# Fitting a minibinder to gamma-glutamylcyclotransferase

A tyrosine sits on a strand of gamma-glutamylcyclotransferase from Cyanophyceae, offering a binder both an aromatic face and a polar tip. It shares its site with leucines, phenylalanines and several charged residues.

The target sequence: MSLFVYGTLKPGEFFYSRYCEAHLISAQAAIVRGLLFALPLGYPALAAGSDWVQGYLLHLKSDALEAIDELEDYDPTRAAGDNEYERIEVEVFDLAQNSIGKAWTYRMELKRILTLRGHWLPNGMWTGNAESIEF

The starting design, an 86-residue minibinder: MSRAEKALELLMEIIQKLLKLPPDEIDEFIEELEKEPDPEFEELKKRFVELLKKYVGSGEIDPESLMLLQKAAARIVRKVEEEEEQ

The predicted pose of the binder on its target:
Amino acid sequence: MSLFVYGTLKPGEFFYSRYCEAHLISAQAAIVRGLLFALPLGYPALAAGSDWVQGYLLHLKSDALEAIDELEDYDPTRAAGDNEYERIEVEVFDLAQNSIGKAWTYRMELKRILTLRGHWLPNGMWTGNAESIEF
Amino acid sequence: MSRAEKALELLMEIIQKLLKLPPDEIDEFIEELEKEPDPEFEELKKRFVELLKKYVGSGEIDPESLMLLQKAAARIVRKVEEEEEQ
């Protein structure tokens, strides 16, 4: 399975080794269209949008998916509004902006990001090193 | 301010206070938090205290446990938001 990660699941971030590393087939730097926010609770959220958001395209063994869905509070049997994130398929690009296929990613509705006081990241990059902005 | 936004402020305030405490004061803080009534958010606060006991342990806070606690707080806020929409 193909997964675009932009937050805590990226190589070098808090959950990569727990949820991704043992299932990894390959990883490459990649970008997608969207809007990226830092949440004051200390992790990011991706909304629909037209900015470039930087992350990684991971190719994982399919047995990784269930645990990652649980982490992201995504259940396909629930209504979309009942999940923290929705798992959706998006077009993924390399850093030269050439399409490299489609992948799953976890996206949050903008309304929920605003309720959580998300802070827009205009450069489309997030890291867990640091700087949760609290409002 | 919506009820969901008030819940977020409460949970963030608790987390901020927790992070400023010396390790040997954390257990007492959690016990006092559990005893303090909250007429608006009593059940929510009880749920969050259970999570604090689970993720904080014997007064040590590691970065992964903090991240899991923060994600759990967001799920609580979502449940409040869903109740408002029903």
């Amino acid at each position: 399975m193909s997964l675009f990660v932009y937050g805590t699941l990226k190589p070098g971030e808090f959950f990569y080794s727990r949820y991704c590393e043992a299932h990894l087939i390959s990883a490459q730097a990649a970008i997608v269209r969207g809007l990226l926010f830092a949440l004051p609770l200390g992790y990011p959220a991706l909304a629909a949008g037209s900015d470039w958001v930087q992350g990684y395209l991971l190719h994982l063994k399919s047995d990784a998916l269930e645990a990652i869905d649980e982490l992201e509070d995504y259940d396909p049997t629930r209504a979309a509004g009942d999940n923290e994130y929705e798992r959706i398929e998006v077009e993924v690009f390399d850093l030269a902006q050439n399409s490299i296929g489609k992948a799953w990613t976890y996206r949050m509705e903008l309304k929920r990001i605003l309720t959580l006081r998300g802070h827009w990241l205009p450069n489309g990059m997030w890291t867990g090193n640091a700087e949760s902005i609290e409002f | 301010m919506s009820r969901a936004e008030k819940a977020l402020e409460l949970l963030m305030e608790i987390i901020q206070k927790l992070l400023k405490l010396p390790p040997d004061e954390i257990d007492e803080f959690i016990e006092e938090l559990e005893k303090e009534p909250d007429p608006e958010f009593e059940e929510l606060k009880k749920r969050f205290v259970e999570l604090l006991k689970k993720y904080v342990g014997s007064g040590e806070i590691d970065p992964e446990s903090l991240m899991l606690l923060q994600k759990a707080a967001a799920r609580i806020v979502r449940k409040v938001e869903e109740e408002e929409e029903q």

Every structure and binding effect described here was computed rather than measured.

The binder's helix 4 supplied most of the starting interface, with its Met67, Lys71 and Ala74 meeting that tyrosine, target Tyr43. Helix 1 added contacts through Leu8, Glu9 and Met12. Each mutant was compared with the template, meaning the best design so far.

## 1. Glu9→Ala/Leu68→Met/Gln70→Glu

These swaps were predicted to disfavor complex formation. Binder Glu9 had formed a salt bridge with target Arg117, Leu68 had touched target Phe15, and Gln70 had hydrogen-bonded to the backbone of target Leu41. The mutant could not be placed reliably, but losing the salt bridge or glutamine's hydrogen-bond donor may have hurt.

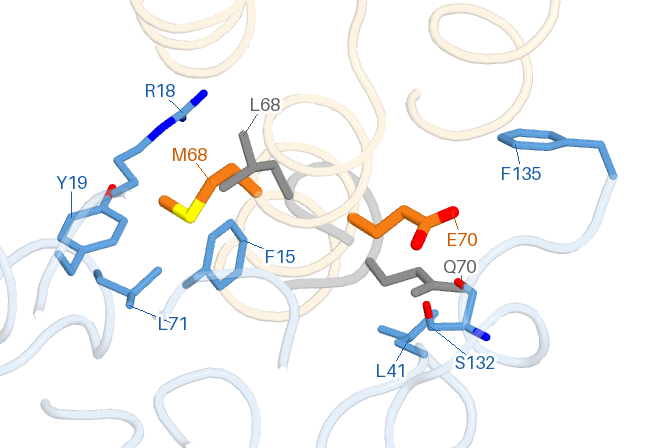
Gln70→Glu/Leu68→Met near target Phe15 and Leu41, with old side chains in gray, new ones in orange and target residues in blue. The close-ups each come from a single predicted structure, whose polar contacts are dashed; the description keeps to bonds found in a majority of the models.

## 2. Gln70→Arg/Ala74→Lys

With this pair included, the binder was expected to underperform the template. Binder Gln70 had rested on target Leu41, and Ala74 on target Tyr43 and Leu116. Long, charged side chains may have suited that largely nonpolar patch poorly, though no dependable structure showed it.

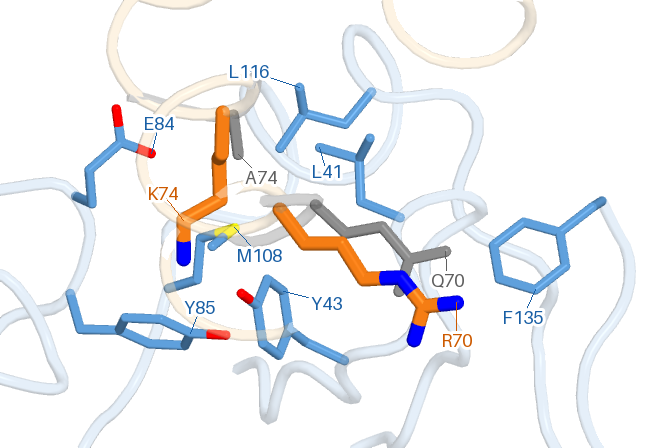
Ala74→Lys/Gln70→Arg beside target Leu41, Tyr43 and Leu116.

## 3. Leu8→Val/Ala74→Leu/Glu82→Gln

The predicted affinity of this mutant trailed the template's, and its placement was uncertain. Binder Leu8 had nestled against target Leu41, Leu116 and Arg117. Shortening it, or enlarging Ala74, perhaps outweighed any relief from neutralizing Glu82 beside target Asp82.

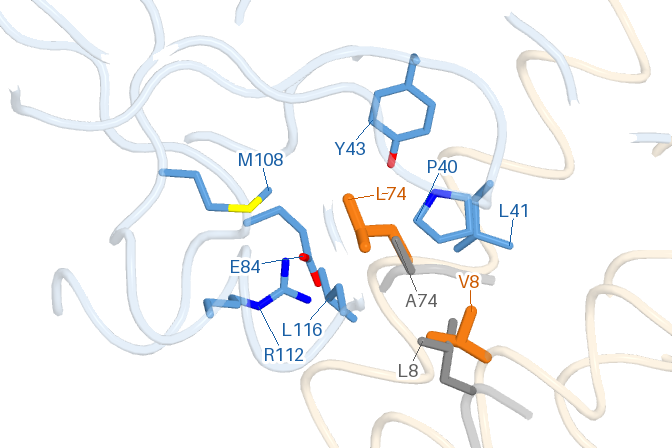
Ala74→Leu/Leu8→Val with target Leu41, Tyr43 and Leu116.

## 4. Leu8→Ile/Leu68→Pro

By the calculations, these swaps likely hindered binding, and no clear bound arrangement emerged. Proline lacks the backbone hydrogen a helix relies on, so it may have distorted helix 4 where binder Leu68 had met target Phe15. Isoleucine also changed the shape of position 8.

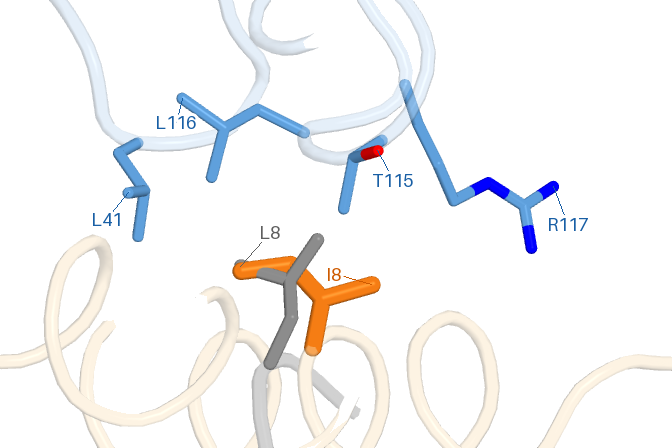
Leu8→Ile among target Leu41, Leu116 and Arg117.

## 5. Leu8→Phe/Leu68→Glu

A binder carrying both swaps was predicted to fall short of the template. Both binder leucines had made nonpolar contacts. The new geometry was unresolved, but a ring might have crowded target Leu41 and Leu116, and a carboxylate is a poor partner for target Phe15.

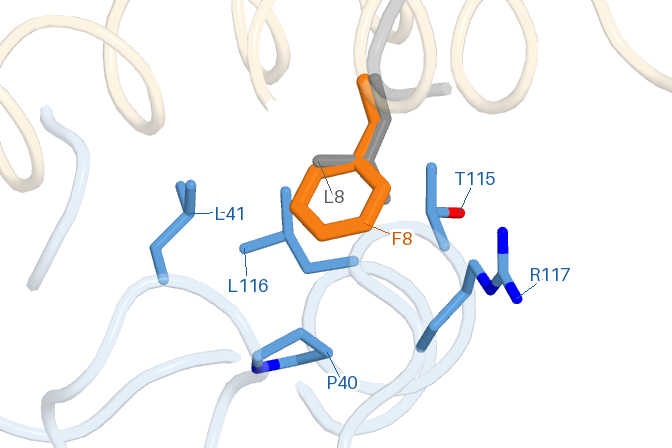
Leu8→Phe near target Pro40, Leu41 and Leu116.

## 6. Leu8→Lys/Glu81→Ala

This pair's computed affinity fell below the template's. Lysine brought charge to a greasy contact, while alanine could keep neither binder Glu81's salt bridge to target Arg112 nor its hydrogen bond to target Thr115. Without a trustworthy model of the complex, both swaps remained suspects.

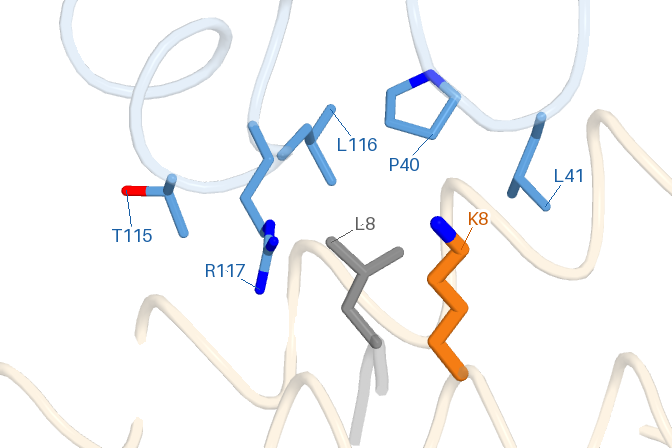
Leu8→Lys beside target Leu41, Leu116 and Arg117.

## 7. Gln70→Thr/Arg78→Glu/Glu81→Tyr

These swaps were predicted to work against complex formation. Binder Arg78 had paired with target Asp73 and hydrogen-bonded to the backbone of target Asp82, so reversing its charge plausibly caused repulsion. The polar contacts of binder Gln70 and Glu81 were also at risk, although the new contacts could not be established.

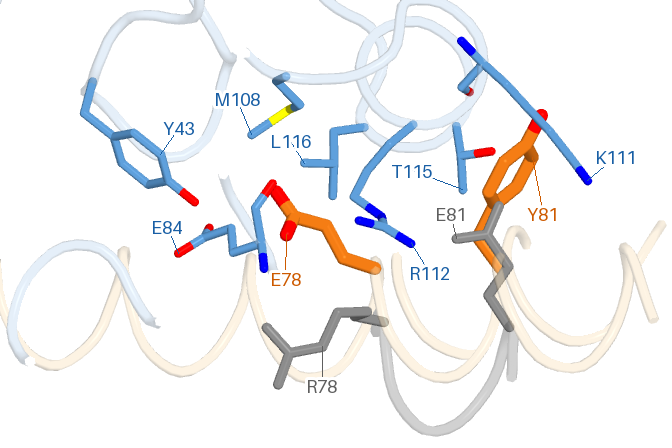
Arg78→Glu/Glu81→Tyr laid onto the template's pose, near target Glu84, Arg112 and Thr115.

## 8. Leu8→Arg/Ala74→Leu

With these swaps present, the binder was expected to bind less well than the template. It found no convincing position on the target. Arginine at binder position 8 may have repelled target Arg117, and leucine may have been too large beside target Tyr43.

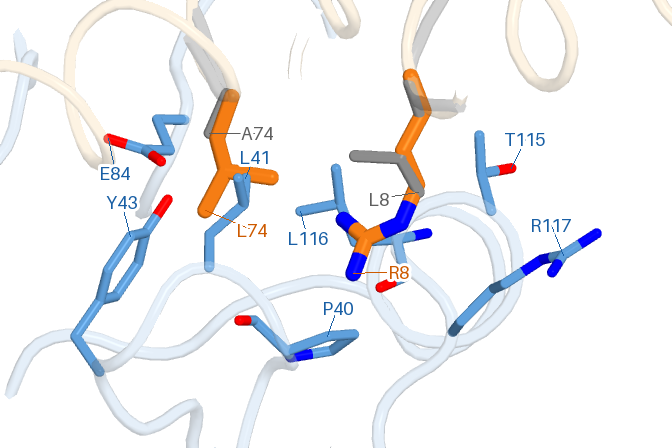
Ala74→Leu/Leu8→Arg overlaid on the template's pose, with target Tyr43, Leu116 and Arg117.

## 9. Ala74→Pro/Arg78→Glu

The modelled affinity of this pair lagged behind the template's, with the binding mode left in doubt. Proline could have bent helix 4 where it met target Tyr43, while glutamate gave up the salt bridge to target Asp73.

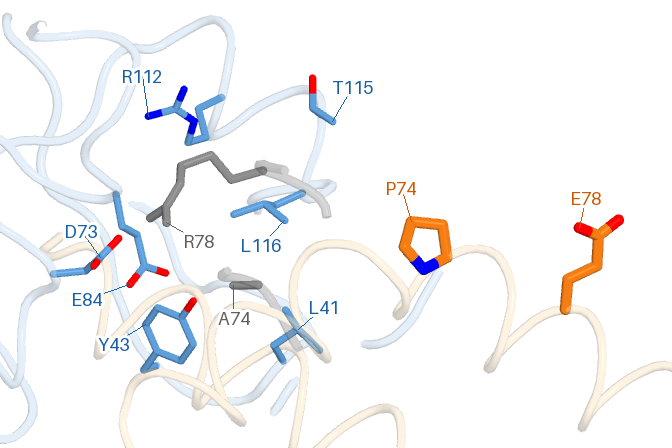
Arg78→Glu/Ala74→Pro placed on the template's pose, near target Tyr43, Asp73 and Arg112.

## 10. Glu5→Val/Arg75→His/Val77→Ala

This combination likely disfavored binding, according to the prediction. Binder Glu5 had only grazed target Thr115, but Arg75 had hydrogen-bonded to the backbone of target Leu71, and Val77 had leaned on target Leu116. Shorter side chains may have lost that reach, though the structure was too uncertain to tell. The starting design remained the template.

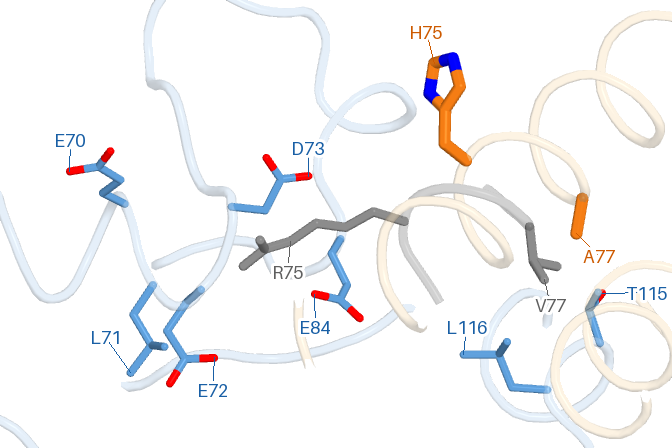
Arg75→His/Val77→Ala superimposed on the template's pose, with target Leu71, Asp73 and Leu116.

## 11. Met12→Leu/Leu68→Phe

With this pair included, the binder was predicted to outbind the template. Binder Leu12 kept methionine's contact with target Pro40 and added Leu41. Binder Phe68 still met target Phe15 and also reached Arg18. Broader packing at either position could explain the gain, and both swaps were carried forward.

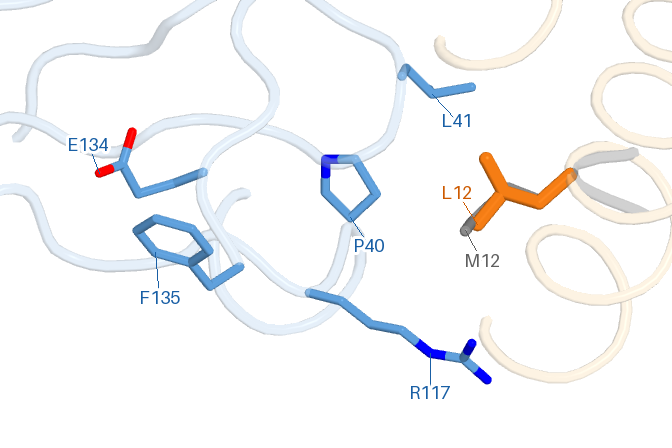
Met12→Leu beside target Pro40 and Leu41.

## 12. Ala74→Gly/Glu82→Arg

The predicted affinity conferred by these swaps far exceeded the template's. Binder Glu82 had sat near the like charge of target Asp82. Arginine formed a salt bridge there instead, and also lay against target Gly81, hydrogen-bonding to its backbone.

Binder Gly74 gave up alanine's contact with target Leu116 and only brushed target Leu41, Tyr43 and Glu84. Elsewhere, binder Arg75 gained a hydrogen bond to the backbone of target Glu70, while binder Arg78 lost its bond to that of target Asp82. Turning repulsion into attraction is an appealing explanation, but glycine may also have let the helix settle differently. This mutant became the template.

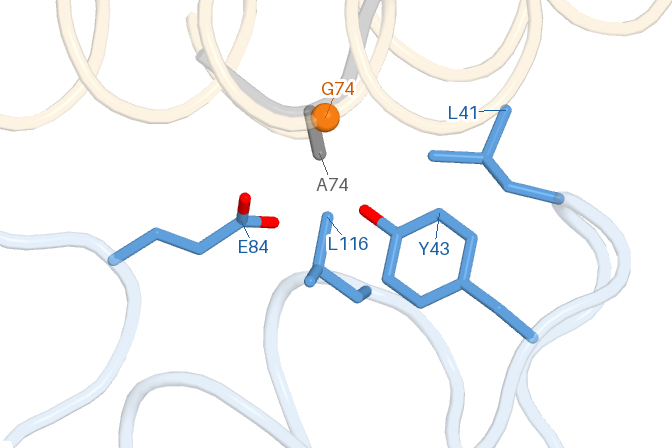
Ala74→Gly among target Leu41, Tyr43, Glu84 and Leu116.

## 13. Phe68→Val/Gln70→Leu

These swaps were computed to disfavor complex formation strongly, and yielded no reliable structure. Leucine's side chain could not replace binder Gln70's hydrogen bond to target Leu41, and valine was probably too short to span target Phe15 and Arg18.

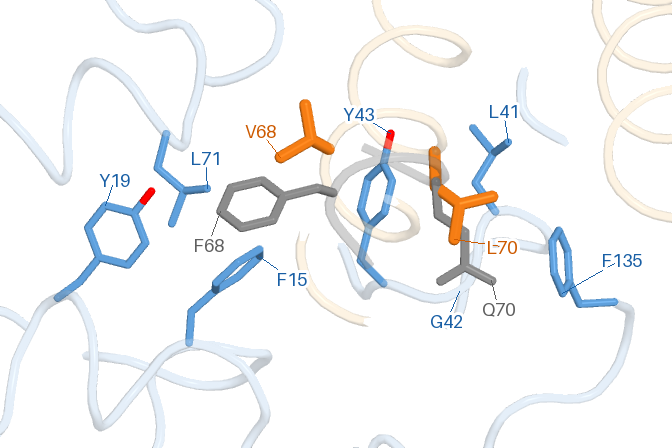
Gln70→Leu/Phe68→Val near target Phe15, Leu41 and Tyr43.

## 14. Glu5→Lys/Gly74→Arg

Carrying this pair, the binder was expected to fall far behind the template. Both original residues had made only glancing contact, and the new ones could not be located with confidence. Arginine may have lacked room beside target Tyr43, while lysine may have repelled target Arg117.

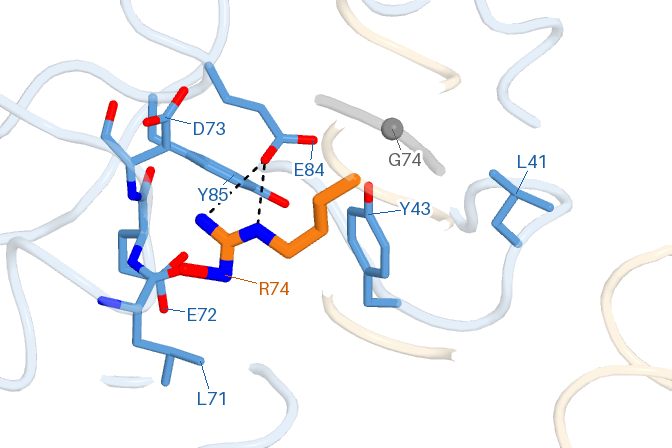
Gly74→Arg with target Leu41, Tyr43 and Glu84.

## 15. Leu19→His/Phe68→Leu

This mutant's computed affinity surpassed the template's. Binder position 19 had no lasting target contact before or after, and the restored Leu68 kept target Phe15 but let go of Arg18. Binder Arg75 and Arg82 also lost their hydrogen bonds to the backbones of target Glu70 and Gly81. The contacts did not explain the gain. Both swaps were kept.

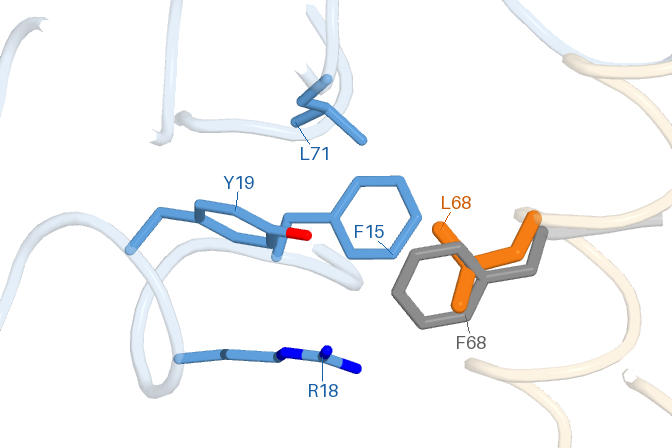
Phe68→Leu beside target Phe15 and Arg18.

## 16. Glu13→Lys/Gln16→Lys/Arg47→Gln

These swaps were predicted to favor complex formation. Binder Lys16 rested on target Phe135, where glutamine had made no stable contact, while positions 13 and 47 stayed off the interface. Binder Gln70 stopped packing against target Leu41 but retained its hydrogen bond. Lysine's long chain and charge can suit an aromatic ring, though its contribution was not isolated. All three swaps entered the template.

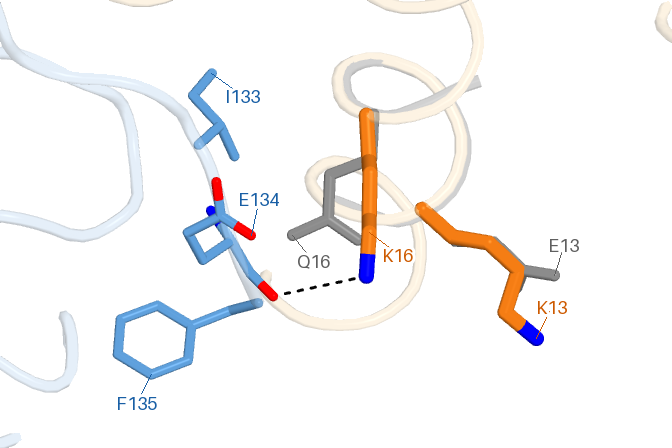
Gln16→Lys/Glu13→Lys near target Ile133, Glu134 and Phe135.

## 17. Ser58→Asp/Leu68→Phe

With these swaps included, the binder's predicted affinity tracked the template's closely. Binder position 58, in a loop, made no persistent contact either way. Phe68 touched target Leu71 as well as Phe15, apparently to little benefit, and the template was unchanged.

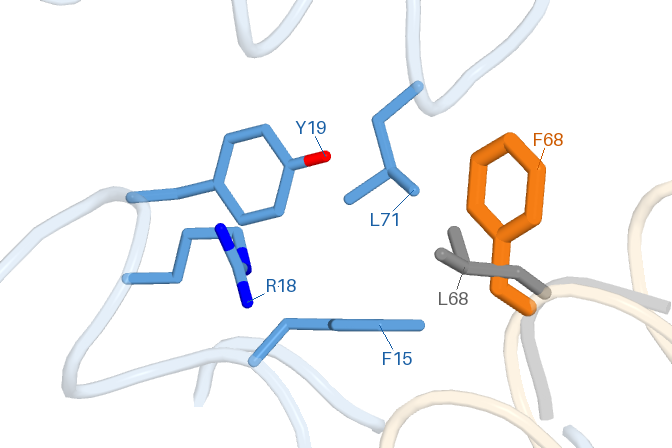
Leu68→Phe with target Phe15 and Leu71.

## The resulting design

Mutant 16 was the best overall: MSRAEKALELLLKIIKKLHKLPPDEIDEFIEELEKEPDPEFEELKKQFVELLKKYVGSGEIDPESLMLLQKAAGRIVRKVEREEEQ

It carried Met12→Leu/Glu13→Lys/Gln16→Lys/Leu19→His/Arg47→Gln/Ala74→Gly/Glu82→Arg. Its predicted binding was far better than the starting design's, and its interface was modelled with confidence.

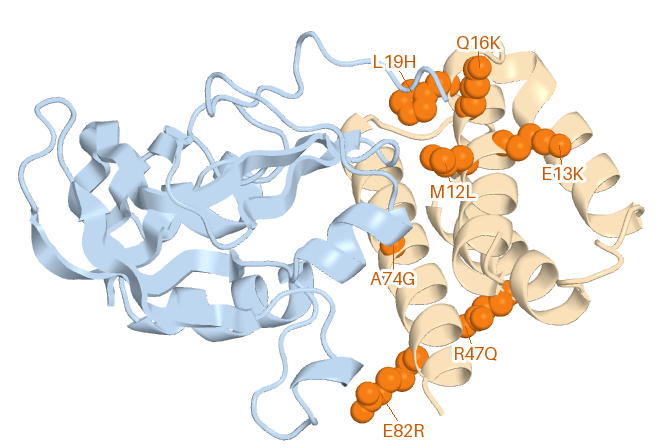
The final complex, with the target in pale blue, the binder in pale orange and side chains that differ from the start as orange spheres.

## What this target wants

The predictions favored a nonpolar center. Binder Leu8, Leu12, Ala73 and Val77 together covered target Pro40, Leu41 and Leu116, while binder Met67 lay against target Phe14, Phe15 and Tyr43. Leucine or phenylalanine served at binder position 68. Position 74 did best small, as glycine or alanine, and Gln70 supplied a hydrogen bond to the target backbone.

Around that center, they favored complementary charges. Binder Arg82 paired with target Asp82, and binder Lys71 with target Glu72. Binder Glu9, Glu64 and Glu85 met target Arg117, Arg18 and Lys111, respectively, while binder Lys16 extended the interface to target Phe135.

Swaps always came in groups, so each warning is an inference. The predictions argued against bulk at binder position 74, replacing Leu8 or Gln70, an acid at position 78, and proline within helix 4.